# Substitutions in a minibinder against a YARHG domain-containing protein

The target was a YARHG domain-containing protein from Roseobacteraceae.

Target sequence: MIRLTLCLALFSGPALADPCADLWFSRNQTMNQAGYCFGSNLGQALFDNADCTGKTVTLTPEQSRIVARVKAIEKEVGCKVDTTSRRIELEDLALRRQLTVQPVLDEFPSGCVGWTGGQIRLHAGTSTATQVIGSAQTGDNIYFSHSPQNGFSYVTVTDSAFVAKSGGWLRDGFDPALCTQNLP

Starting binder sequence: QRFEDMTREELIEEFKELKEEKEDLKEELKKEPPDSEEAKNLRYEIWQIKREMKYILYILFIEARRRRR

This is the structural model for those sequences.
Amino acid sequence: MIRLTLCLALFSGPALADPCADLWFSRNQTMNQAGYCFGSNLGQALFDNADCTGKTVTLTPEQSRIVARVKAIEKEVGCKVDTTSRRIELEDLALRRQLTVQPVLDEFPSGCVGWTGGQIRLHAGTSTATQVIGSAQTGDNIYFSHSPQNGFSYVTVTDSAFVAKSGGWLRDGFDPALCTQNLP
Amino acid sequence: QRFEDMTREELIEEFKELKEEKEDLKEELKKEPPDSEEAKNLRYEIWQIKREMKYILYILFIEARRRRR
């Protein structure tokens, strides 16, 4: 008897996180870290409410500015994340759950099409002592769109057909001259 | 650069247009066999649109910071 394992074709879709999903997730990640207790279906599906403190939380000045800025931009640009759903169009969600350091959306985005170098190892955190959770290989595409931290950059990786493949924290020293094409 | 000379209002409108185009392309992608050349081209176009949308967001974040000076 053959089990229904039709999910073997998992990575036929686009690799990059949806920008509205990334904004929503970044803002709510900040709220979760401050102890916010999510009531929505989406918030409960994505964040651990086990040790939350309430619906009124104290944010640092920096957290408060980030939350307010992201919320205002979501409104201005017309982002409409469906919080009644238990799923979000954040293609790198499973990858982010493996990270020990979370990316923050604040980096000038850039892209490497057609990497020509050797294997790149990608880490769970911003140290080479953390677990290797991904890689980029010759021919892959590599995308940067989050702030560098501690000499590492968070990247997402597609194969040459732009199918999601991998991601993680990349140690500083990436050489853009080894990209067939660089995108600003 | 393409977006750096745009006003804030122009950037917001461009983001909304890119979002609509992205959704249209995602619907087209559903109609294609995953291993087809058409599907590869659509994935590339969606990848580029998402990159451009994120670049607009970066500019909007930077402008908000700089206006406080």

Every structure and binding effect described here was predicted by computation rather than measured.

## R8Y

The R8Y substitution removed a salt bridge between Arg8, in the binder's first helix, and target Glu76. Relative to the starting design, predicted affinity was greatly lowered. The variant could not be placed reliably on the target, so the lost charge pairing remained only a plausible cause.

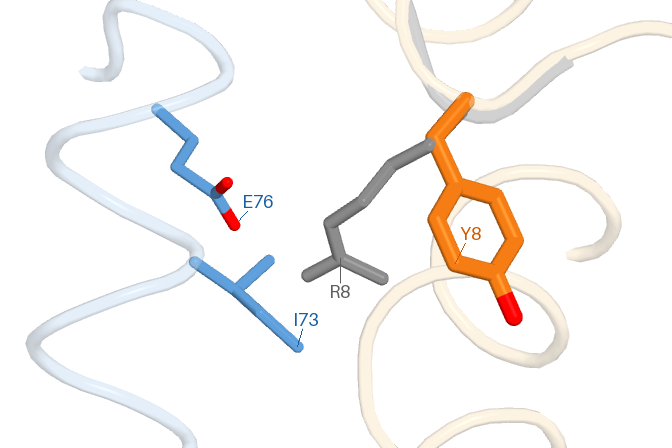
R8Y overlaid on the earlier pose near target Ile73 and Glu76, with the old side chain gray, the new one orange and target residues blue. These views use one predicted model apiece and draw its polar contacts as dashes; the text counts only contacts that most of the models share.

## Y44Q and K50F

In the binder's second helix, Tyr44 rested on target Phe162, while Lys50 lay along target Leu16 to Pro19, hydrogen-bonding to the Leu16 backbone and pairing with Glu91. Given Y44Q and K50F, the binder was expected to bind far worse. No dependable complex emerged. Phenylalanine could not supply lysine's polar interactions, although either substitution may have been responsible.

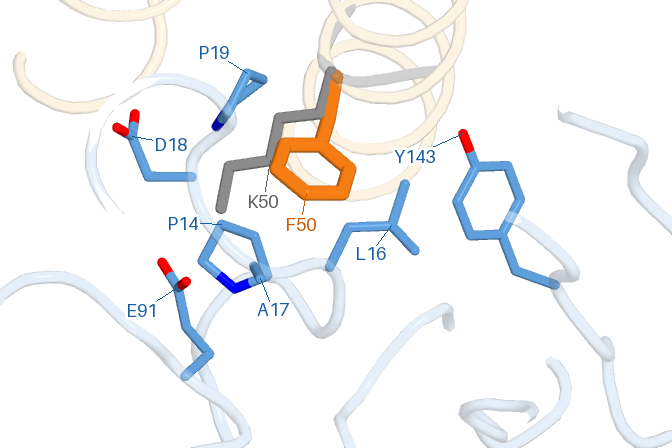
K50F overlaid on the earlier pose, with target Leu16 to Pro19, Glu91 and Tyr143.

## M53Y

M53Y replaced a second-helix methionine that touched target Pro19. Benchmarked against the starting design, the variant ranked far lower for predicted binding. Tyr53 found no lasting partner, and the binder shifted, losing first-helix contacts with target Glu76 and Cys20. The ring may have fitted poorly where flexible methionine had lain.

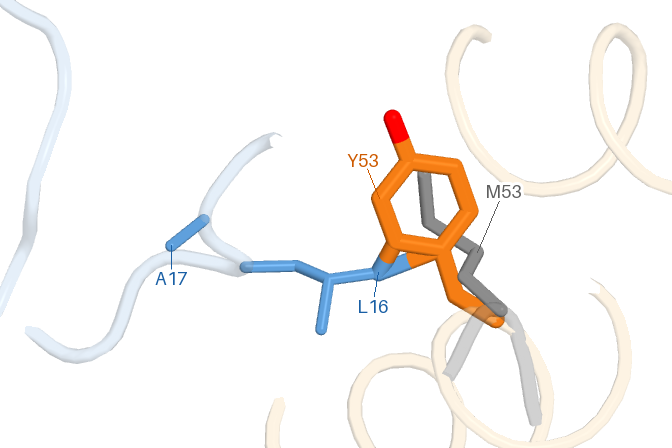
M53Y near target Leu16 and Ala17, with the old binder overlaid on the new pose.

## I46M

Binder Ile46, in the second helix, leaned against target Pro14. On this prediction, I46M made binding essentially no different, and it was not adopted. Met46 also reached Pro14, suggesting that either nonpolar side chain could serve.

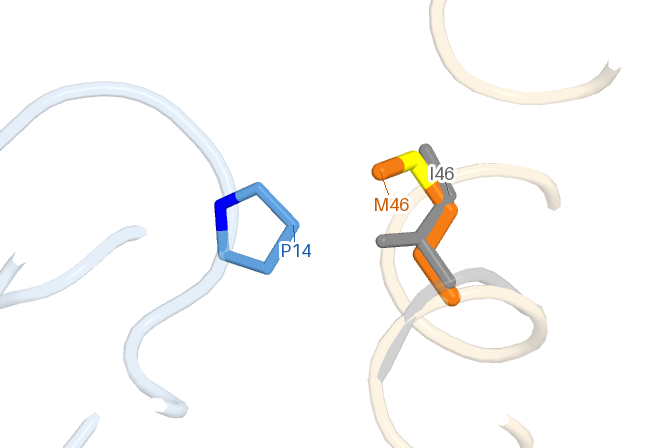
I46M beside target Pro14.

## I46L and K54H

I46L altered the same Pro14 contact, while K54H replaced a second-helix lysine that touched target Pro19, Leu105 and Tyr143, paired with Asp22 and hydrogen-bonded to Ser145. Predicted affinity was about unaltered, so the starting design was retained. Leu46 made no persistent contact. His54 hydrogen-bonded to target Asp22 and Tyr143 and lay against Pro19, Leu105 and Pro109, perhaps compensating for the salt bridge.

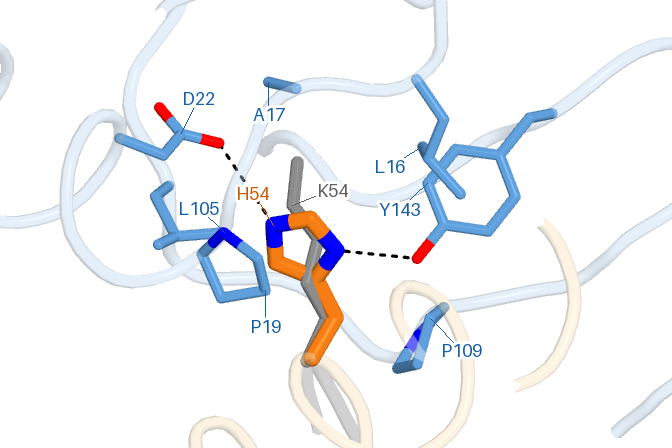
K54H among target Pro19, Asp22, Leu105, Pro109 and Tyr143.

## K19N and K50L

K19N changed a first-helix lysine touching target Cys20, and K50L changed the lysine bonded to target Leu16 and Glu91. The variant's modelled engagement with the target faded sharply. Asn19 held no steady contact, and Leu50 kept only its packing against Leu16. Losing Lys50's polar bonds was a likely cost, but the shorter side chain at position 19 may also have contributed.

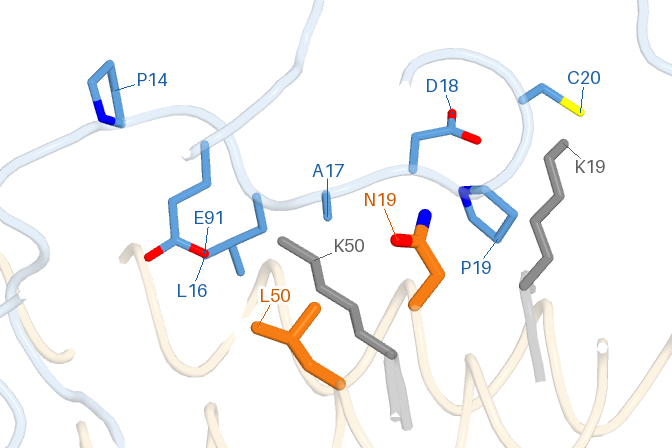
K50L and K19N with target Leu16 to Cys20 and Glu91.

## Y44K and K50R

Y44K removed the binder's ring from target Phe162, and K50R put arginine in place of the lysine paired with target Glu91. Relative to the starting design, computed affinity was much reduced, and the binding geometry became uncertain. Keeping a positive charge at position 50 was thus insufficient in this pair; arginine's bulk or the missing ring could have been the cause.

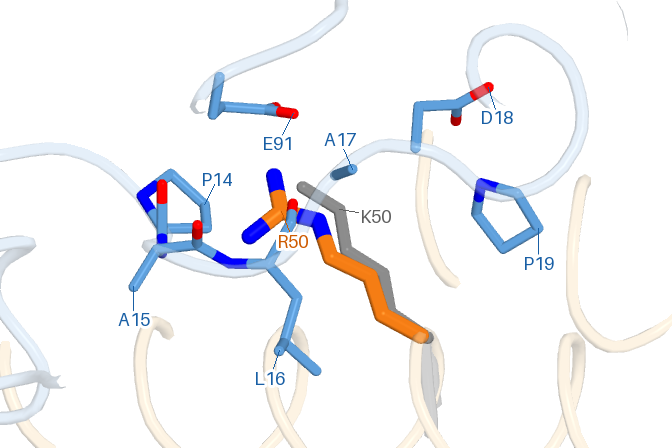
K50R overlaid on the earlier pose, with target Pro14 to Pro19 and Glu91.

## W47F

Binder Trp47, in the second helix, sat among target Leu16, Val113, Tyr143, Phe162 and Leu183. Given W47F, the binder was predicted to bind better, and this variant became the best design so far. Phe47 retained Leu16, Tyr143 and Leu183, while binder Arg51 exchanged its contact with target Tyr143 for one with Leu16. The smaller ring may have settled more easily into this hydrophobic patch while preserving aromatic packing.

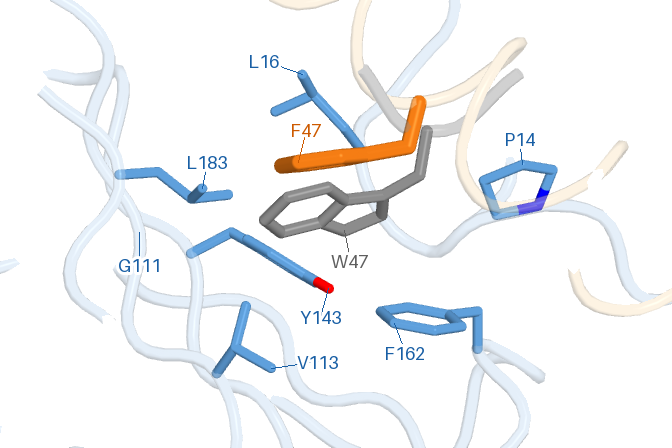
W47F among target Leu16, Val113, Tyr143, Phe162 and Leu183.

## Y58P

Y58P, made on the W47F design, replaced a second-helix tyrosine lying across target Glu107 and Phe108. On this prediction, binding was far weaker, and no trustworthy placement was found. Proline removed the ring and, lacking a backbone amide hydrogen, probably also disturbed the helix.

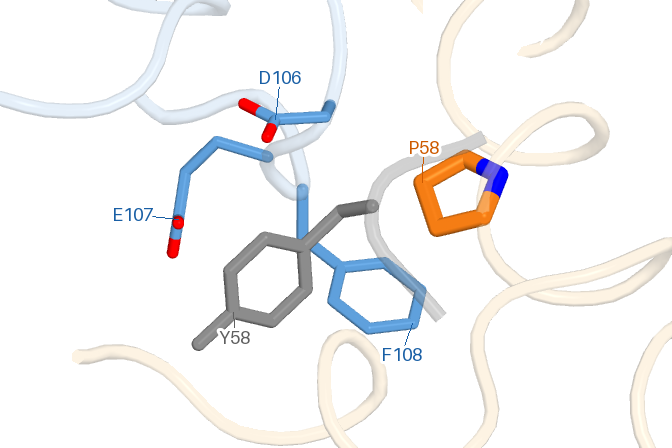
Y58P beside target Asp106, Glu107 and Phe108.

## I12Q and F15V

In the binder's first helix, Ile12 touched target Glu76 and Val77, and Phe15 met Pro19, Cys20, Val77 and Cys79. With I12Q and F15V, predicted affinity was severely compromised. The binder moved, leaving Gln12 without a stable partner and Val15 only grazing target Ala15, and the salt bridge from binder Arg8 disappeared. Together, the substitutions probably stripped too much hydrophobic surface from this helix.

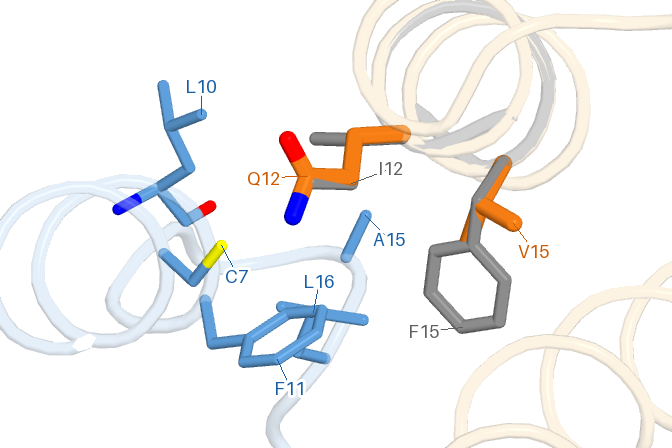
F15V and I12Q near target Phe11, Ala15 and Leu16, with the old binder overlaid on the new pose.

## F47M and M53L

F47M removed the ring contacting target Leu16, Tyr143 and Leu183, and M53L changed the methionine that had originally touched target Pro19. Modelled engagement fell steeply from that of the W47F design. In a displaced pose, Met47 reached only Tyr143 and Leu53 had no regular partner. This was consistent with position 47 favoring a ring and position 53 an unbranched chain, though the effects could not be separated.

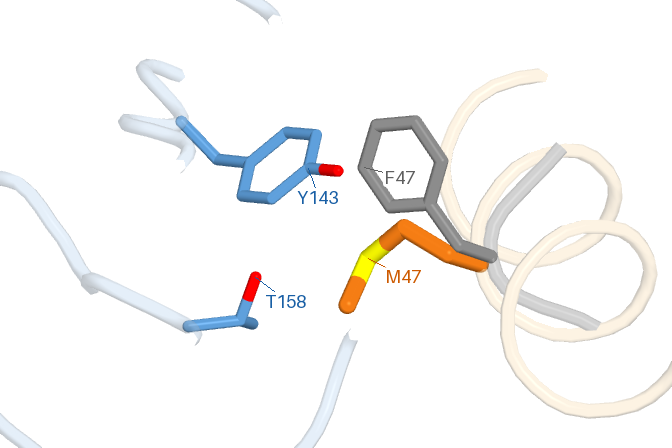
F47M near target Tyr143 and Thr158, with the old binder overlaid on the new pose.

## K54D and L57S

In the W47F design, Lys54 touched target Leu16, Pro19, Leu105 and Pro109 and bonded to Asp22 and Ser145. Binder Leu57, a turn further along, met target Leu23 and Val77. With K54D and L57S, predicted engagement intensified, and both joined W47F in the best design so far.

Asp54 lay against target Pro109 and hydrogen-bonded to Tyr143, while Ser57 touched Pro19. The binder shifted: its Arg8 and Ile12 left target Glu76 and Val77, its Phe15 gained Leu16 and Asp18, and its Lys19 gained Asp18. The shorter side chains, and the charge reversal near target Asp22, may have favored this new seating, but neither substitution was tested alone.

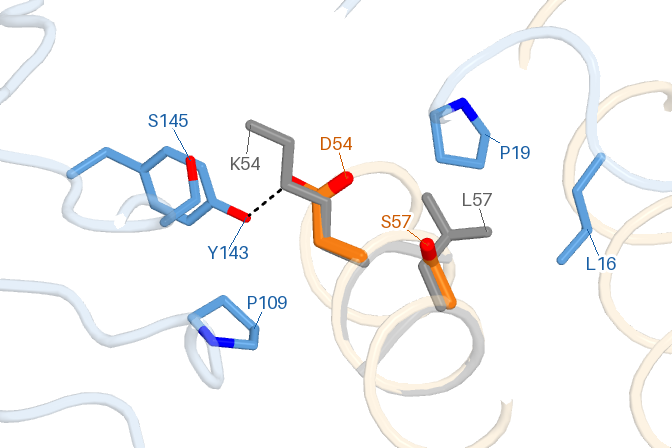
K54D and L57S near target Pro19, Pro109 and Tyr143, with the old binder overlaid on the new pose.

## K22F and K50R

K22F replaced a first-helix lysine that now paired with target Glu91, and K50R replaced one that now rested on target Tyr143. Relative to the best design so far, predicted affinity was greatly lowered. No reliable arrangement was obtained, but leaving Glu91 without its positive partner plausibly contributed.

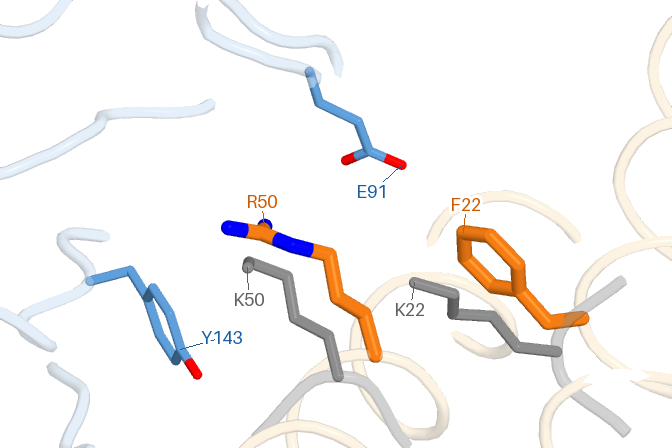
K50R and K22F with target Glu91 and Tyr143.

## K50R

This variant changed only binder Lys50, the neighbor of target Tyr143. Given K50R, the binder was expected to bind worse, though by less than when K22F accompanied it. Arg50 kept Tyr143 and added a hydrogen bond to target Thr156, while binder Ile62 lost target Phe108. The local contacts did not explain the decline; the larger side chain may have disturbed packing further along the helix.

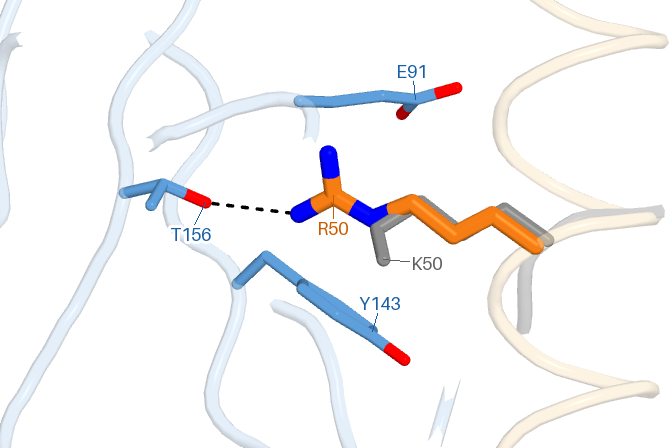
K50R with target Glu91, Tyr143 and Thr156.

## K19N

Binder Lys19 now lay against target Asp18 and formed salt bridges with it and Glu89. Benchmarked against the best design so far, the K19N variant ranked far lower for predicted binding. Asn19 made no sustained contact, and binder Phe15, Lys50 and Arg51 also lost packing. Short, neutral asparagine probably lacked both the reach and the charge to hold this acidic patch.

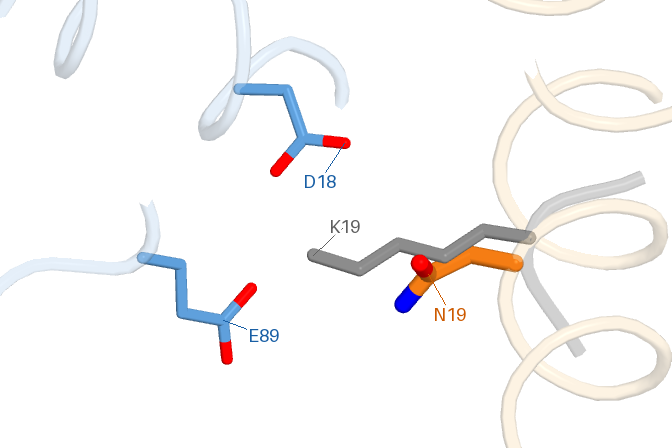
K19N beside target Asp18 and Glu89.

## The design carrying W47F, K54D and L57S

The best design overall carried W47F, K54D and L57S. It ranked far above the starting design for predicted binding, and its interface was modelled with confidence.

Final binder sequence: QRFEDMTREELIEEFKELKEEKEDLKEELKKEPPDSEEAKNLRYEIFQIKREMDYISYILFIEARRRRR

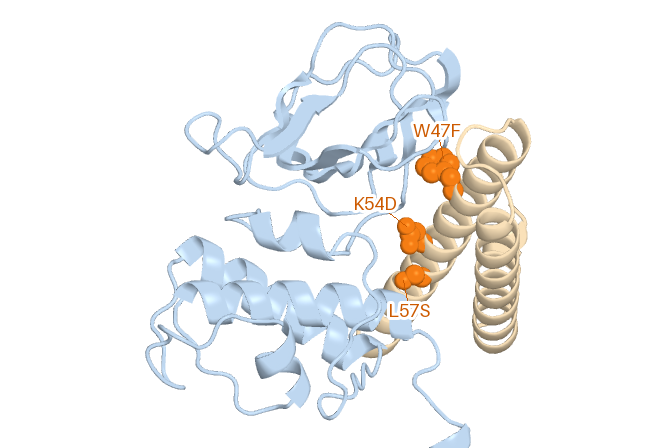
The whole final complex, with the target pale blue, the binder pale orange and the substituted side chains as orange spheres.

## What the predictions favored

The predictions favored an aromatic face on the binder's second helix. Phe47, preferred over tryptophan, met target Tyr143, Phe162 and Leu183, and Tyr58 covered Asp106 to Phe108. Binder Tyr55 lay on target Phe108 and Pro109, and binder Phe61 on the hydrophobic patch around Leu23 and Ile73, although neither was varied. Short polar residues were favored as a pair at positions 54 and 57, and lysine outranked arginine at position 50. Position 46 tolerated other nonpolar side chains in the starting pose.

On the first helix, the predictions favored long, positive side chains facing the target's acids: Lys19 against Asp18 and Glu89, and probably Lys22 against Glu91. Hydrophobic bulk at positions 12 and 15, tested only together, also appeared useful.

The single substitutions to avoid, on these predictions, were proline at binder position 58, asparagine at 19, arginine at 50 and, at least in the starting pose, tyrosine at 8 or 53. Every variant that replaced Tyr44, Lys50 or Met53 was predicted to bind less well, though Tyr44 was never changed alone.